Mutating a nanobody against a Streptomyces piniterrae NlpC/P60 family protein

The starting design is a nanobody (VHH) modelled with all three CDR loops against an NlpC/P60 family protein from Streptomyces piniterrae. Every structure and binding effect here is predicted; nothing is measured.

Target: MHDLPEALRNVPYSGARYPGAETPDCAHGLAGGANCQRYAYAVLRHFGLLIPPLRSAELWADTGATCKADPPQPLDLVLFDGGRAEGRPAGYGAHVGVHLGPDRVLHLCREIGRPAVWTYADFAARPRYARFLGAKRAVGKGGDGGSGAVRRPG

Starting design: QVQLVESGGGLVQAGGSLRLSCAASRRTGDILLMAWFRQAPGKEREFVAKIYWVTGLTTYGDSVKGRFTISRDNAEYLVYLQMDSLKPEDTAVYYCAARLFTDILRDDEDYYYWGQGTQVTVSS

Modelled complex:
């Protein structure tokens, strides 16, 4: 029995498949790939945590479904500047991963093309990820986080 | 390096109840899940129940669903298996198992840390 199903271990990177992007026939799966955010949210969903389809800037600004967290704890979303935009709101284009434990982040990126576990130093060594913005924790039942429900369709 | 110590096994009459406990040696927050498996003589090891450490989400094997309940005490690194409505076919060695988040991408089905097992015998 695998703790992370095959559908979450072998996801190819696809920048066009961000949260909320329309996809034909496989809108609920990752068979056609995912960007970093769609993957991170799918991982959390597997563990029972629901995040609305927020883009990186919306996630960073969000106080309804998530709250800032420090230090990161397992299953927190962690954001690094992805180097994609100028003159945009904080968090725009940021790379999103899942904190697993001390110095371990699960993520999906274009460089590797498949899910990988990196250290924080691995991120810091790449210009597109060099700034750690912080962590966001899903607000939910049994969780430590803010108030409010995390379940919102769509 | 997780050491797991089960307790609470024993002999019980059919229809009775028993509660197993498992203590984990690791006190960090990097436990992904803890689980119970069982193995009856001459049979393959069978999944019984698991609980994801952070969220408390649970999953049960079909043969025990509705009769067994897994729960945890995060602060003490303990997991429990409450077994109700026990049947003779529940007789087995019950094993506590754990997986760490650092192994989340490993696809080896045998990558669990295992306890020594505790015998449960249900008499008719």
């Amino acid at each position: 029995m695998h703790d992370l199903p095959e559908a979450l271990r072998n996801v190819p990177y696809s920048g066009a498949r961000y949260p909320g992007a329309e996809t034909p026939d496989c809108a609920h799966g990752l068979a056609g790939g995912a960007n970093c955010q769609r993957y991170a949210y799918a991982v959390l969903r597997h563990f029972g945590l629901l995040i609305p389809p927020l883009r990186s800037a919306e996630l960073w600004a969000d106080t309804g479904a998530t709250c800032k967290a420090d230090p990161p704890q397992p299953l927190d979303l962690v954001l690094f500047d992805g180097g994609r935009a100028e003159g945009r709101p904080a968090g725009y284009g940021a790379h999103v991963g899942v904190h697993l434990g001390p110095d371990r982040v699960l993520h999906l990126c274009r460089e590797i093309g498949r899910p990988a576990v990196w250290t924080y130093a691995d991120f810091a060594a790449r210009p597109r990820y060099a700034r750690f913005l912080g962590a966001k924790r899903a607000v939910g039942k049994g969780g430590d986080g803010g108030s409010g429900a995390v379940r919102r369709p769509g | 390096q997780v050491q797991l110590v089960e307790s609470g096994g024993g002999l019980v009459q059919a229809g009775g109840s028993l509660r197993l406990s498992c203590a984990a040696s690791r006190r960090t927050g990097d436990i992904l899940l803890m689980a119970w498996f069982r193995q009856a003589p001459g049979k393959e090891r069978e999944f019984v129940a698991k609980i994801y450490w952070v969220t408390g989400l649970t999953t049960y094997g079909d043969s025990v669903k509705g009769r067994f309940t897994i729960s945890r005490d995060n602060a003490e690194y303990l997991v429990y298996l409450q077994m109700d409505s026990l049947k003779p076919e529940d007789t087995a060695v019950y094993y506590c198992a754990a997986r760490l988040f650092t192994d989340i991408l490993r696809d080896d089905e045998d990558y669990y840390y295992w306890g020594q097992g505790t015998q449960v015998t249900v008499s008719s």

Numbering runs sequentially along each chain, without an antibody scheme. In CDR1, binder L32 and L33 lie against target D3, and L32 also meets target F47. In CDR2, Y52 and T55 rest on that helical phenylalanine, T55 hydrogen-bonding to its backbone, while V54 contacts target L75. In CDR3, R99 forms a salt bridge with target D3, and F101, I104 and L105 cover a nonpolar surface including target L75, L100 and L106.

All mutations are in the binder. Each mutant is made from, and compared with, the best design so far, called the template.

1. Q: What does Y52H do in CDR2? A: The calculation disfavors it. Tyrosine rests on target F47, whereas the histidine mutant cannot be placed reliably. A smaller, more polar ring may cover that phenylalanine less well.

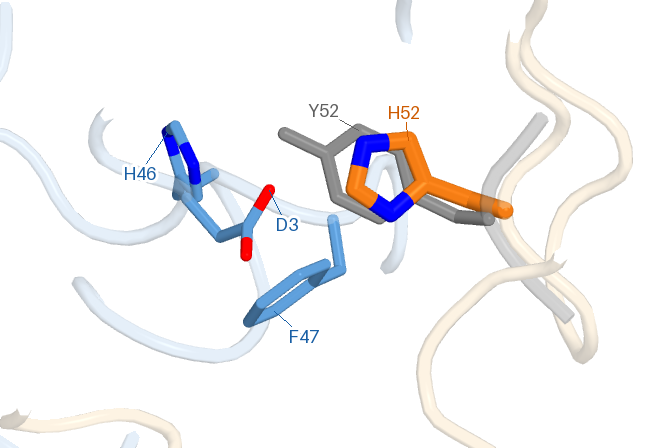
Y52H near target D3, H46 and F47, with the old side chain gray, the new one orange and target residues blue. Each close-up shows one of several predicted models, with close polar atoms joined by dashes; the text counts only contacts that most of the models share.

2. Q: How do L32M, L57V, R106S and D107T fare together? A: They are strongly favored by the calculation, and this mutant becomes the template. M32 keeps the contacts with target D3 and F47, and T107 those with target H2 and R9. V57 and S106 remain peripheral. Elsewhere, binder Y52 gains hydrogen bonds to target H46 and the D3 backbone, and binder F101 reaches target F47. The gain may come from better seating of these unchanged residues, but no single mutation can be credited.

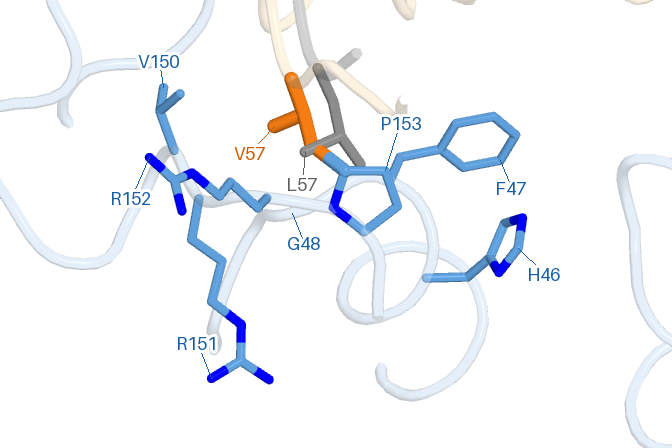
L57V beside target H46, F47 and G48.

3. Q: What follows from Y112K in CDR3? A: This mutant is disfavored. Tyrosine hydrogen-bonds to target D3, while lysine finds no lasting partner despite its complementary charge. Binder E109 gains contact with target H2, apparently too little to compensate.

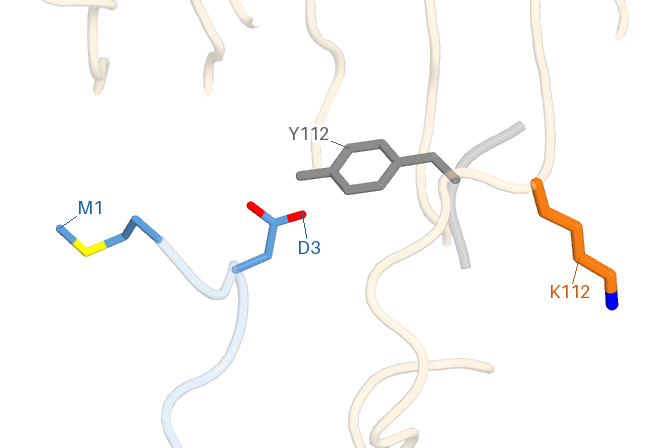
Y112K with target M1 and D3.

4. Q: How does F101T compare with the template? A: The calculation strongly disfavors it. The CDR3 phenylalanine sits among target F47, P74, L75 and L100, and with threonine no dependable arrangement emerges. A short, partly polar side chain probably cannot fill this hydrophobic patch.

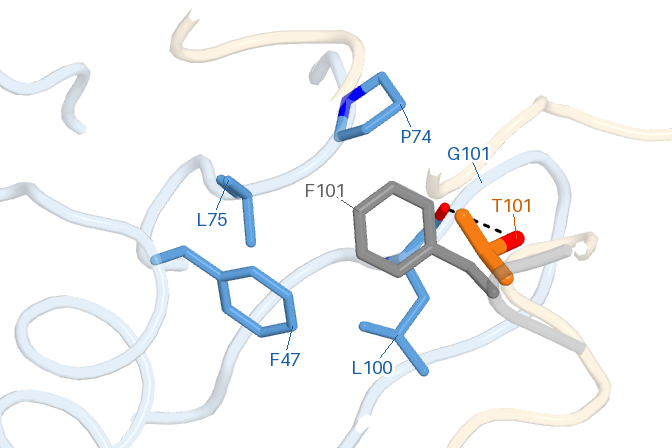
F101T among target F47, P74, L75 and L100.

5. Q: What about T55H with F101S? A: The pair is strongly disfavored. In the template, T55 hydrogen-bonds to the target F47 backbone and touches target L49, while F101 fills the hydrophobic patch. The mutant's placement is uncertain. Losing the phenyl ring could suffice, as mutant 4 suggests, so the histidine's own effect is unknown.

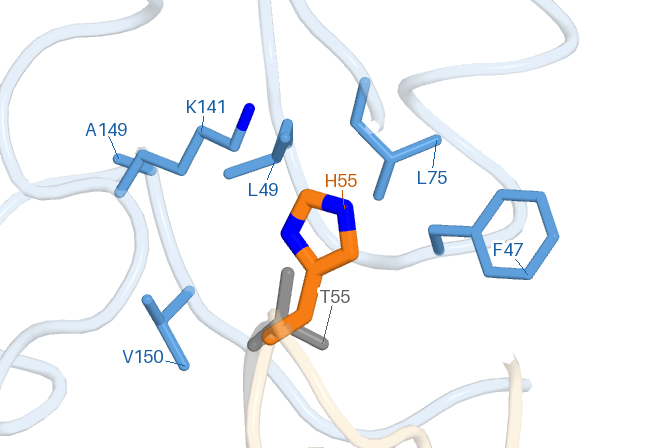
T55H, laid onto the template's pose, near target F47, L49 and L75.

6. Q: What happens with L33F and Y112R? A: The calculation disfavors the combination. F33 lies against target D3 as leucine does, but R112 loses the tyrosine's hydrogen bond to it. Binder K50 also loses its salt bridge to D3, and binder Y52 its hydrogen bonds, although binder I104 gains target L106. Disruption of the polar network is a plausible cost.

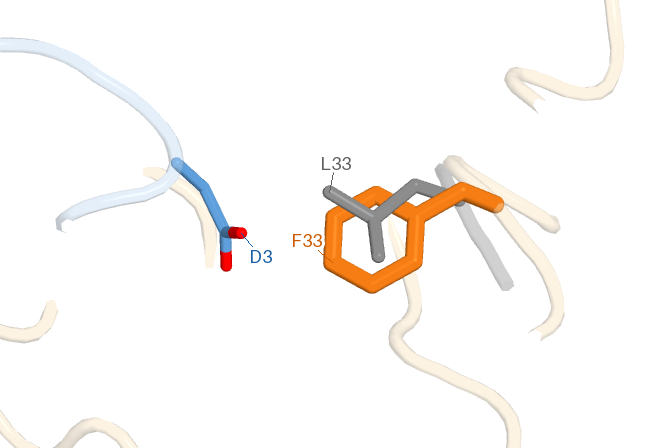
L33F beside target D3.

7. Q: Where do T59S, F101L, D108E and Y112R lead? A: To a strongly disfavored mutant. Positions 59 and 108 make no stable contact before or after. L101 touches the same target residues as phenylalanine, though perhaps less fully. The hydrogen bonds from binder Y112 to target D3 and from binder Y52 to target H46 disappear, and new contacts with target R104 and L106 do not seem to offset this. The blame cannot be divided.

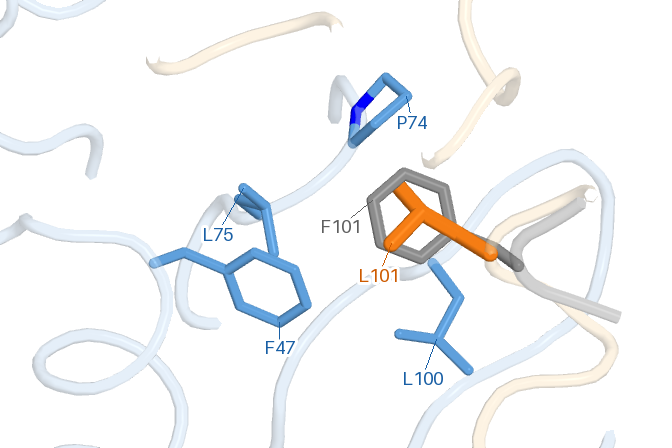
F101L with target F47, P74, L75 and L100.

8. Q: How do Y52W, R99V, F101M and T107I perform? A: They are strongly disfavored by the calculation. The template residues supply hydrogen bonds, a salt bridge to target D3 and cover for the hydrophobic patch. The mutant has no trustworthy pose to compare. Altering both aromatic residues is a likely, but unisolated, cause.

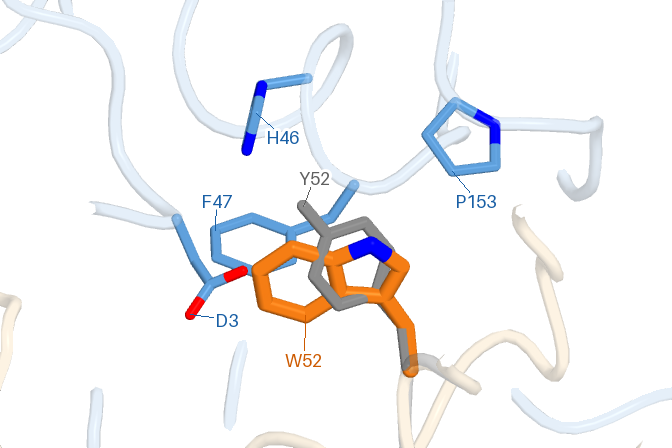
Y52W, superimposed on the template's pose, with target D3, H46 and F47.

9. Q: What is the effect of R99L in CDR3? A: The calculation favors it, so it enters the template. Leucine only grazes target D3, giving up the salt bridge, and binder Y112 loses its hydrogen bond there too. However, binder Y52 now lies against D3 and bonds to its side chain instead of its backbone, while binder D30 pairs with target R104. Arginine may have been crowding an aspartate that has other partners.

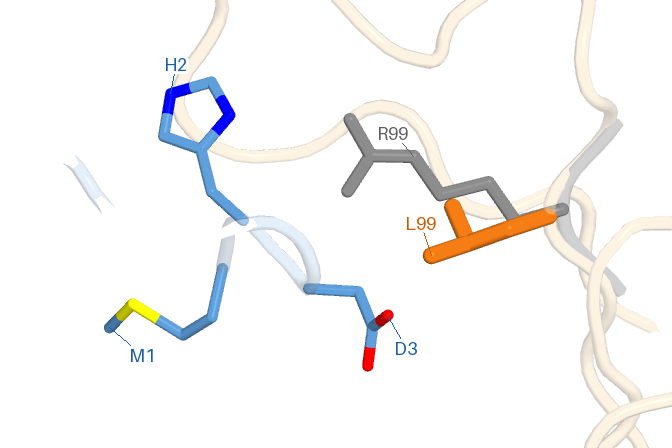
R99L near target M1, H2 and D3.

10. Q: What comes of D30E, Y52N, D110S and Y112F? A: This set is strongly disfavored. E30 touches target P102 instead of bridging to R104. N52 still bonds to target D3 but loses H46 and F47. S110 gives up a faint contact with target M1, against which F112 settles. The binder shifts, and its T55 loses the bond to the target F47 backbone. The missing ring at position 52 may contribute.

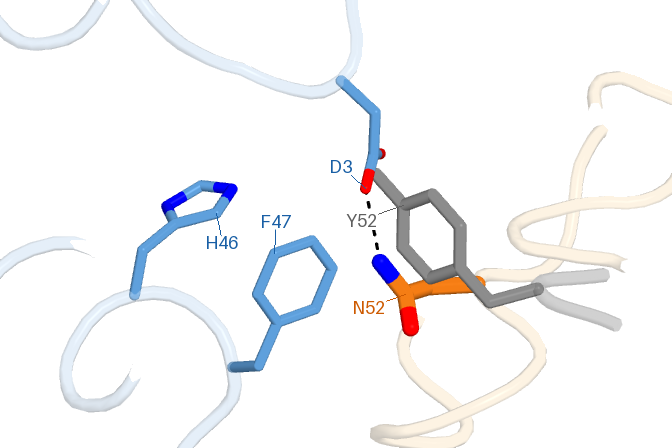
Y52N alongside target D3, H46 and F47.

11. Q: How does the template respond to V57R and T107D? A: The calculation disfavors the change. Both positions trade glancing contacts for polar ones: R57 hydrogen-bonds to the target H46 backbone, and D107 forms a salt bridge with target R9. Meanwhile, binder D30 and T102 let go of target R104. Removing water from the new charges may be costly, but the contacts alone do not explain the result.

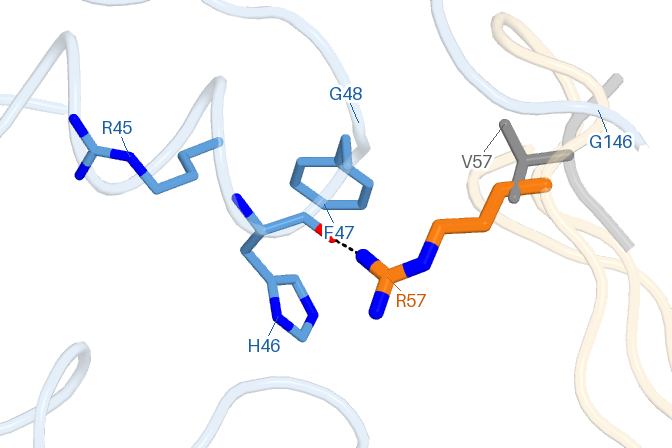
V57R near target R45, H46, F47 and G48.

12. Q: What does L33A do in CDR1? A: It is disfavored. Leucine lies against target D3, which alanine no longer reaches. Binder L99 gains contact with D3, and binder T55 with target F47, yet the longer side chain at position 33 appears useful.

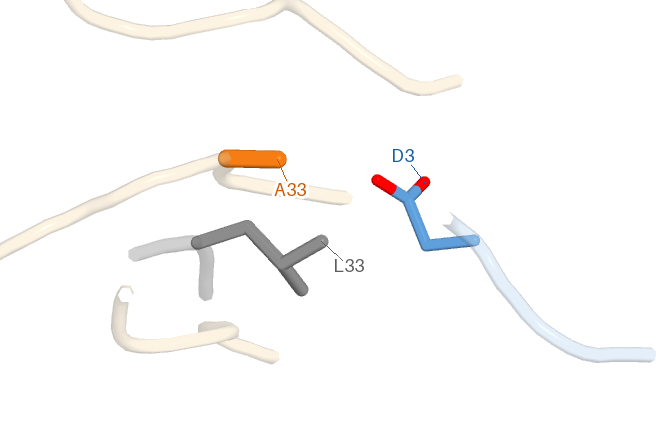
L33A next to target D3.

13. Q: How do G29Y, T55V, I104P and T107I turn out? A: The calculation strongly disfavors them. G29 and T107 only skim the target, but T55 bonds to the target F47 backbone and I104 nestles against target L4, F47 and L100. The mutant's binding mode is unresolved. Valine lacks threonine's hydroxyl and proline constrains the backbone, so either could be responsible.

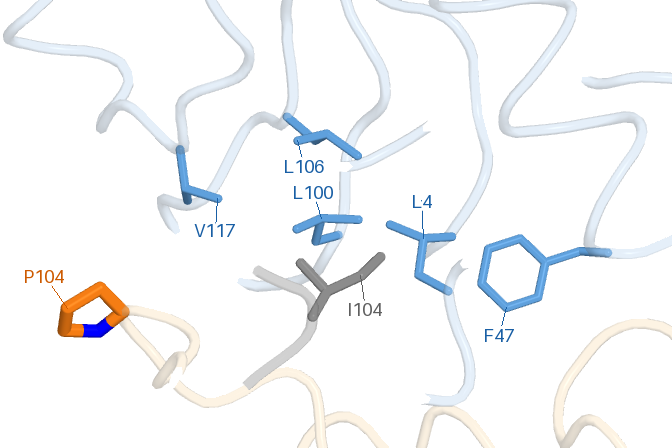
I104P, laid onto the template's pose, among target L4, F47, L100 and L106.

14. Q: What about S106R with D108N? A: This pair is disfavored. The S106 backbone hydrogen-bonds to target H2, whereas arginine merely brushes target R9, which binder T107 now contacts. Position 108 stays marginal. The lost hydrogen bond is a possible explanation.

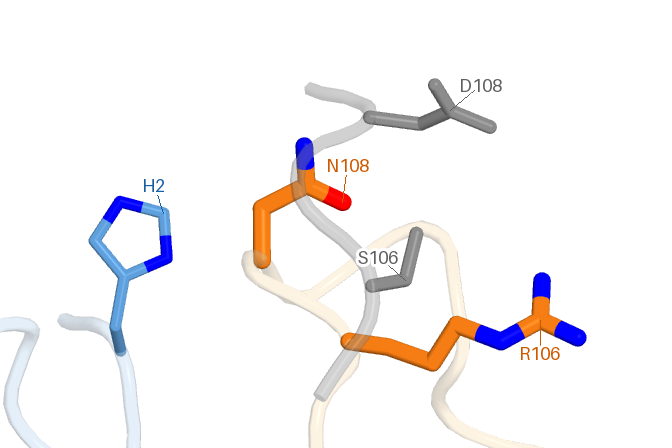
S106R and D108N beside target H2.

15. Q: What results from L105M and Y111S? A: The pair is favored by the calculation and carried into the template. M105 keeps contact with target R9, L106 and V117 while releasing P115 and A116. Its backbone and that of binder I104 gain hydrogen bonds to R9. S111, like the tyrosine, only skirts the target's N-terminus. The new bonds may outweigh the loss of the salt bridge from binder D30 to target R104, though neither mutation is tested alone.

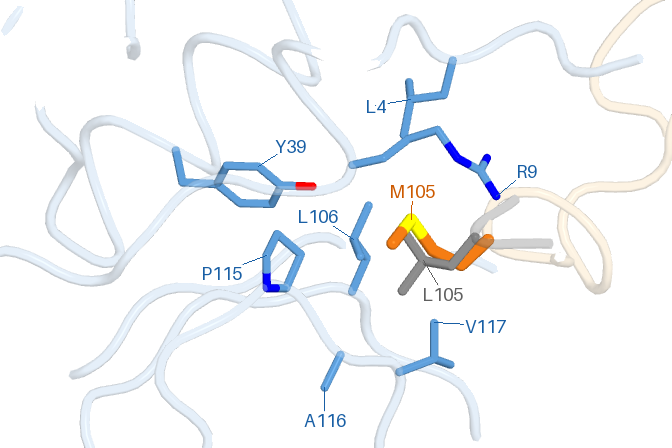
L105M with target R9, L106, P115, A116 and V117.

16. Q: How do M32I and Y52F compare with the template? A: They are strongly disfavored. Both template residues contact target D3 and F47, and Y52 hydrogen-bonds to target D3 and H46. The mutant cannot be positioned with confidence. Phenylalanine's missing hydroxyl is a reasonable suspect, but branching at position 32 may also matter.

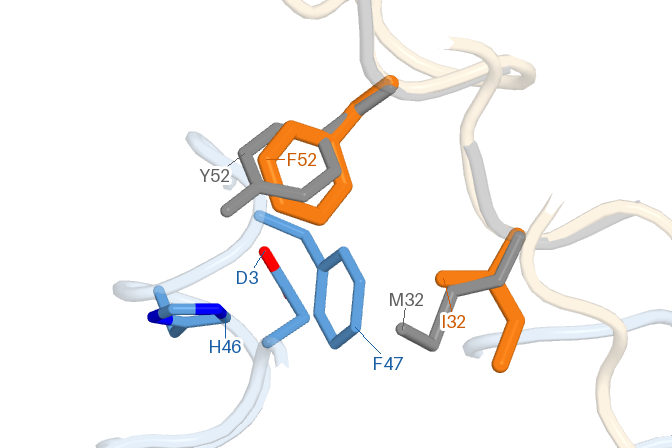
Y52F and M32I, superimposed on the template's pose, near target D3, H46 and F47.

The best design overall is mutant 15, carrying L32M, L57V, R99L, L105M, R106S, D107T and Y111S. The calculation strongly favors it over the start and models its interface confidently.

Final design: QVQLVESGGGLVQAGGSLRLSCAASRRTGDIMLMAWFRQAPGKEREFVAKIYWVTGVTTYGDSVKGRFTISRDNAEYLVYLQMDSLKPEDTAVYYCAALLFTDIMSTDEDSYYWGQGTQVTVSS

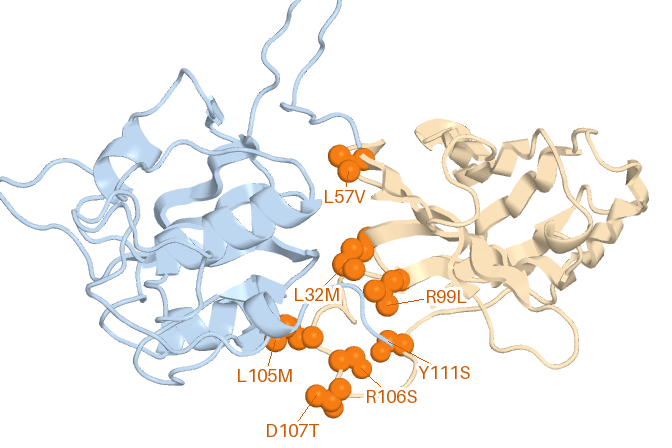
The whole final complex, with the target pale blue, the binder pale orange and side chains that differ from the start as orange spheres.

What does this target want from a binder? The predictions favor hydrophobic cover from CDR3: phenylalanine at 101 against target F47, P74, L75 and L100, with aliphatic residues at 104 and 105 extending toward target L4, L106 and V117. In the best design, this loop's backbone also bonds to target M1, H2 and R9.

In CDR2, they favor tyrosine at 52, whose ring meets target F47 while its hydroxyl can reach D3 and H46. The favored designs also keep threonine at 55 for the target F47 backbone. Around target D3, the preferred arrangement has binder K50 supplying the charge, with nonpolar M32, L33 and L99 nearby.

The predictions argue against shrinking binder positions 33 or 101, replacing Y52, or putting a positive charge at 112. They also give no reason to collect salt bridges for their own sake, since favored mutants can lose one and a disfavored mutant can gain one.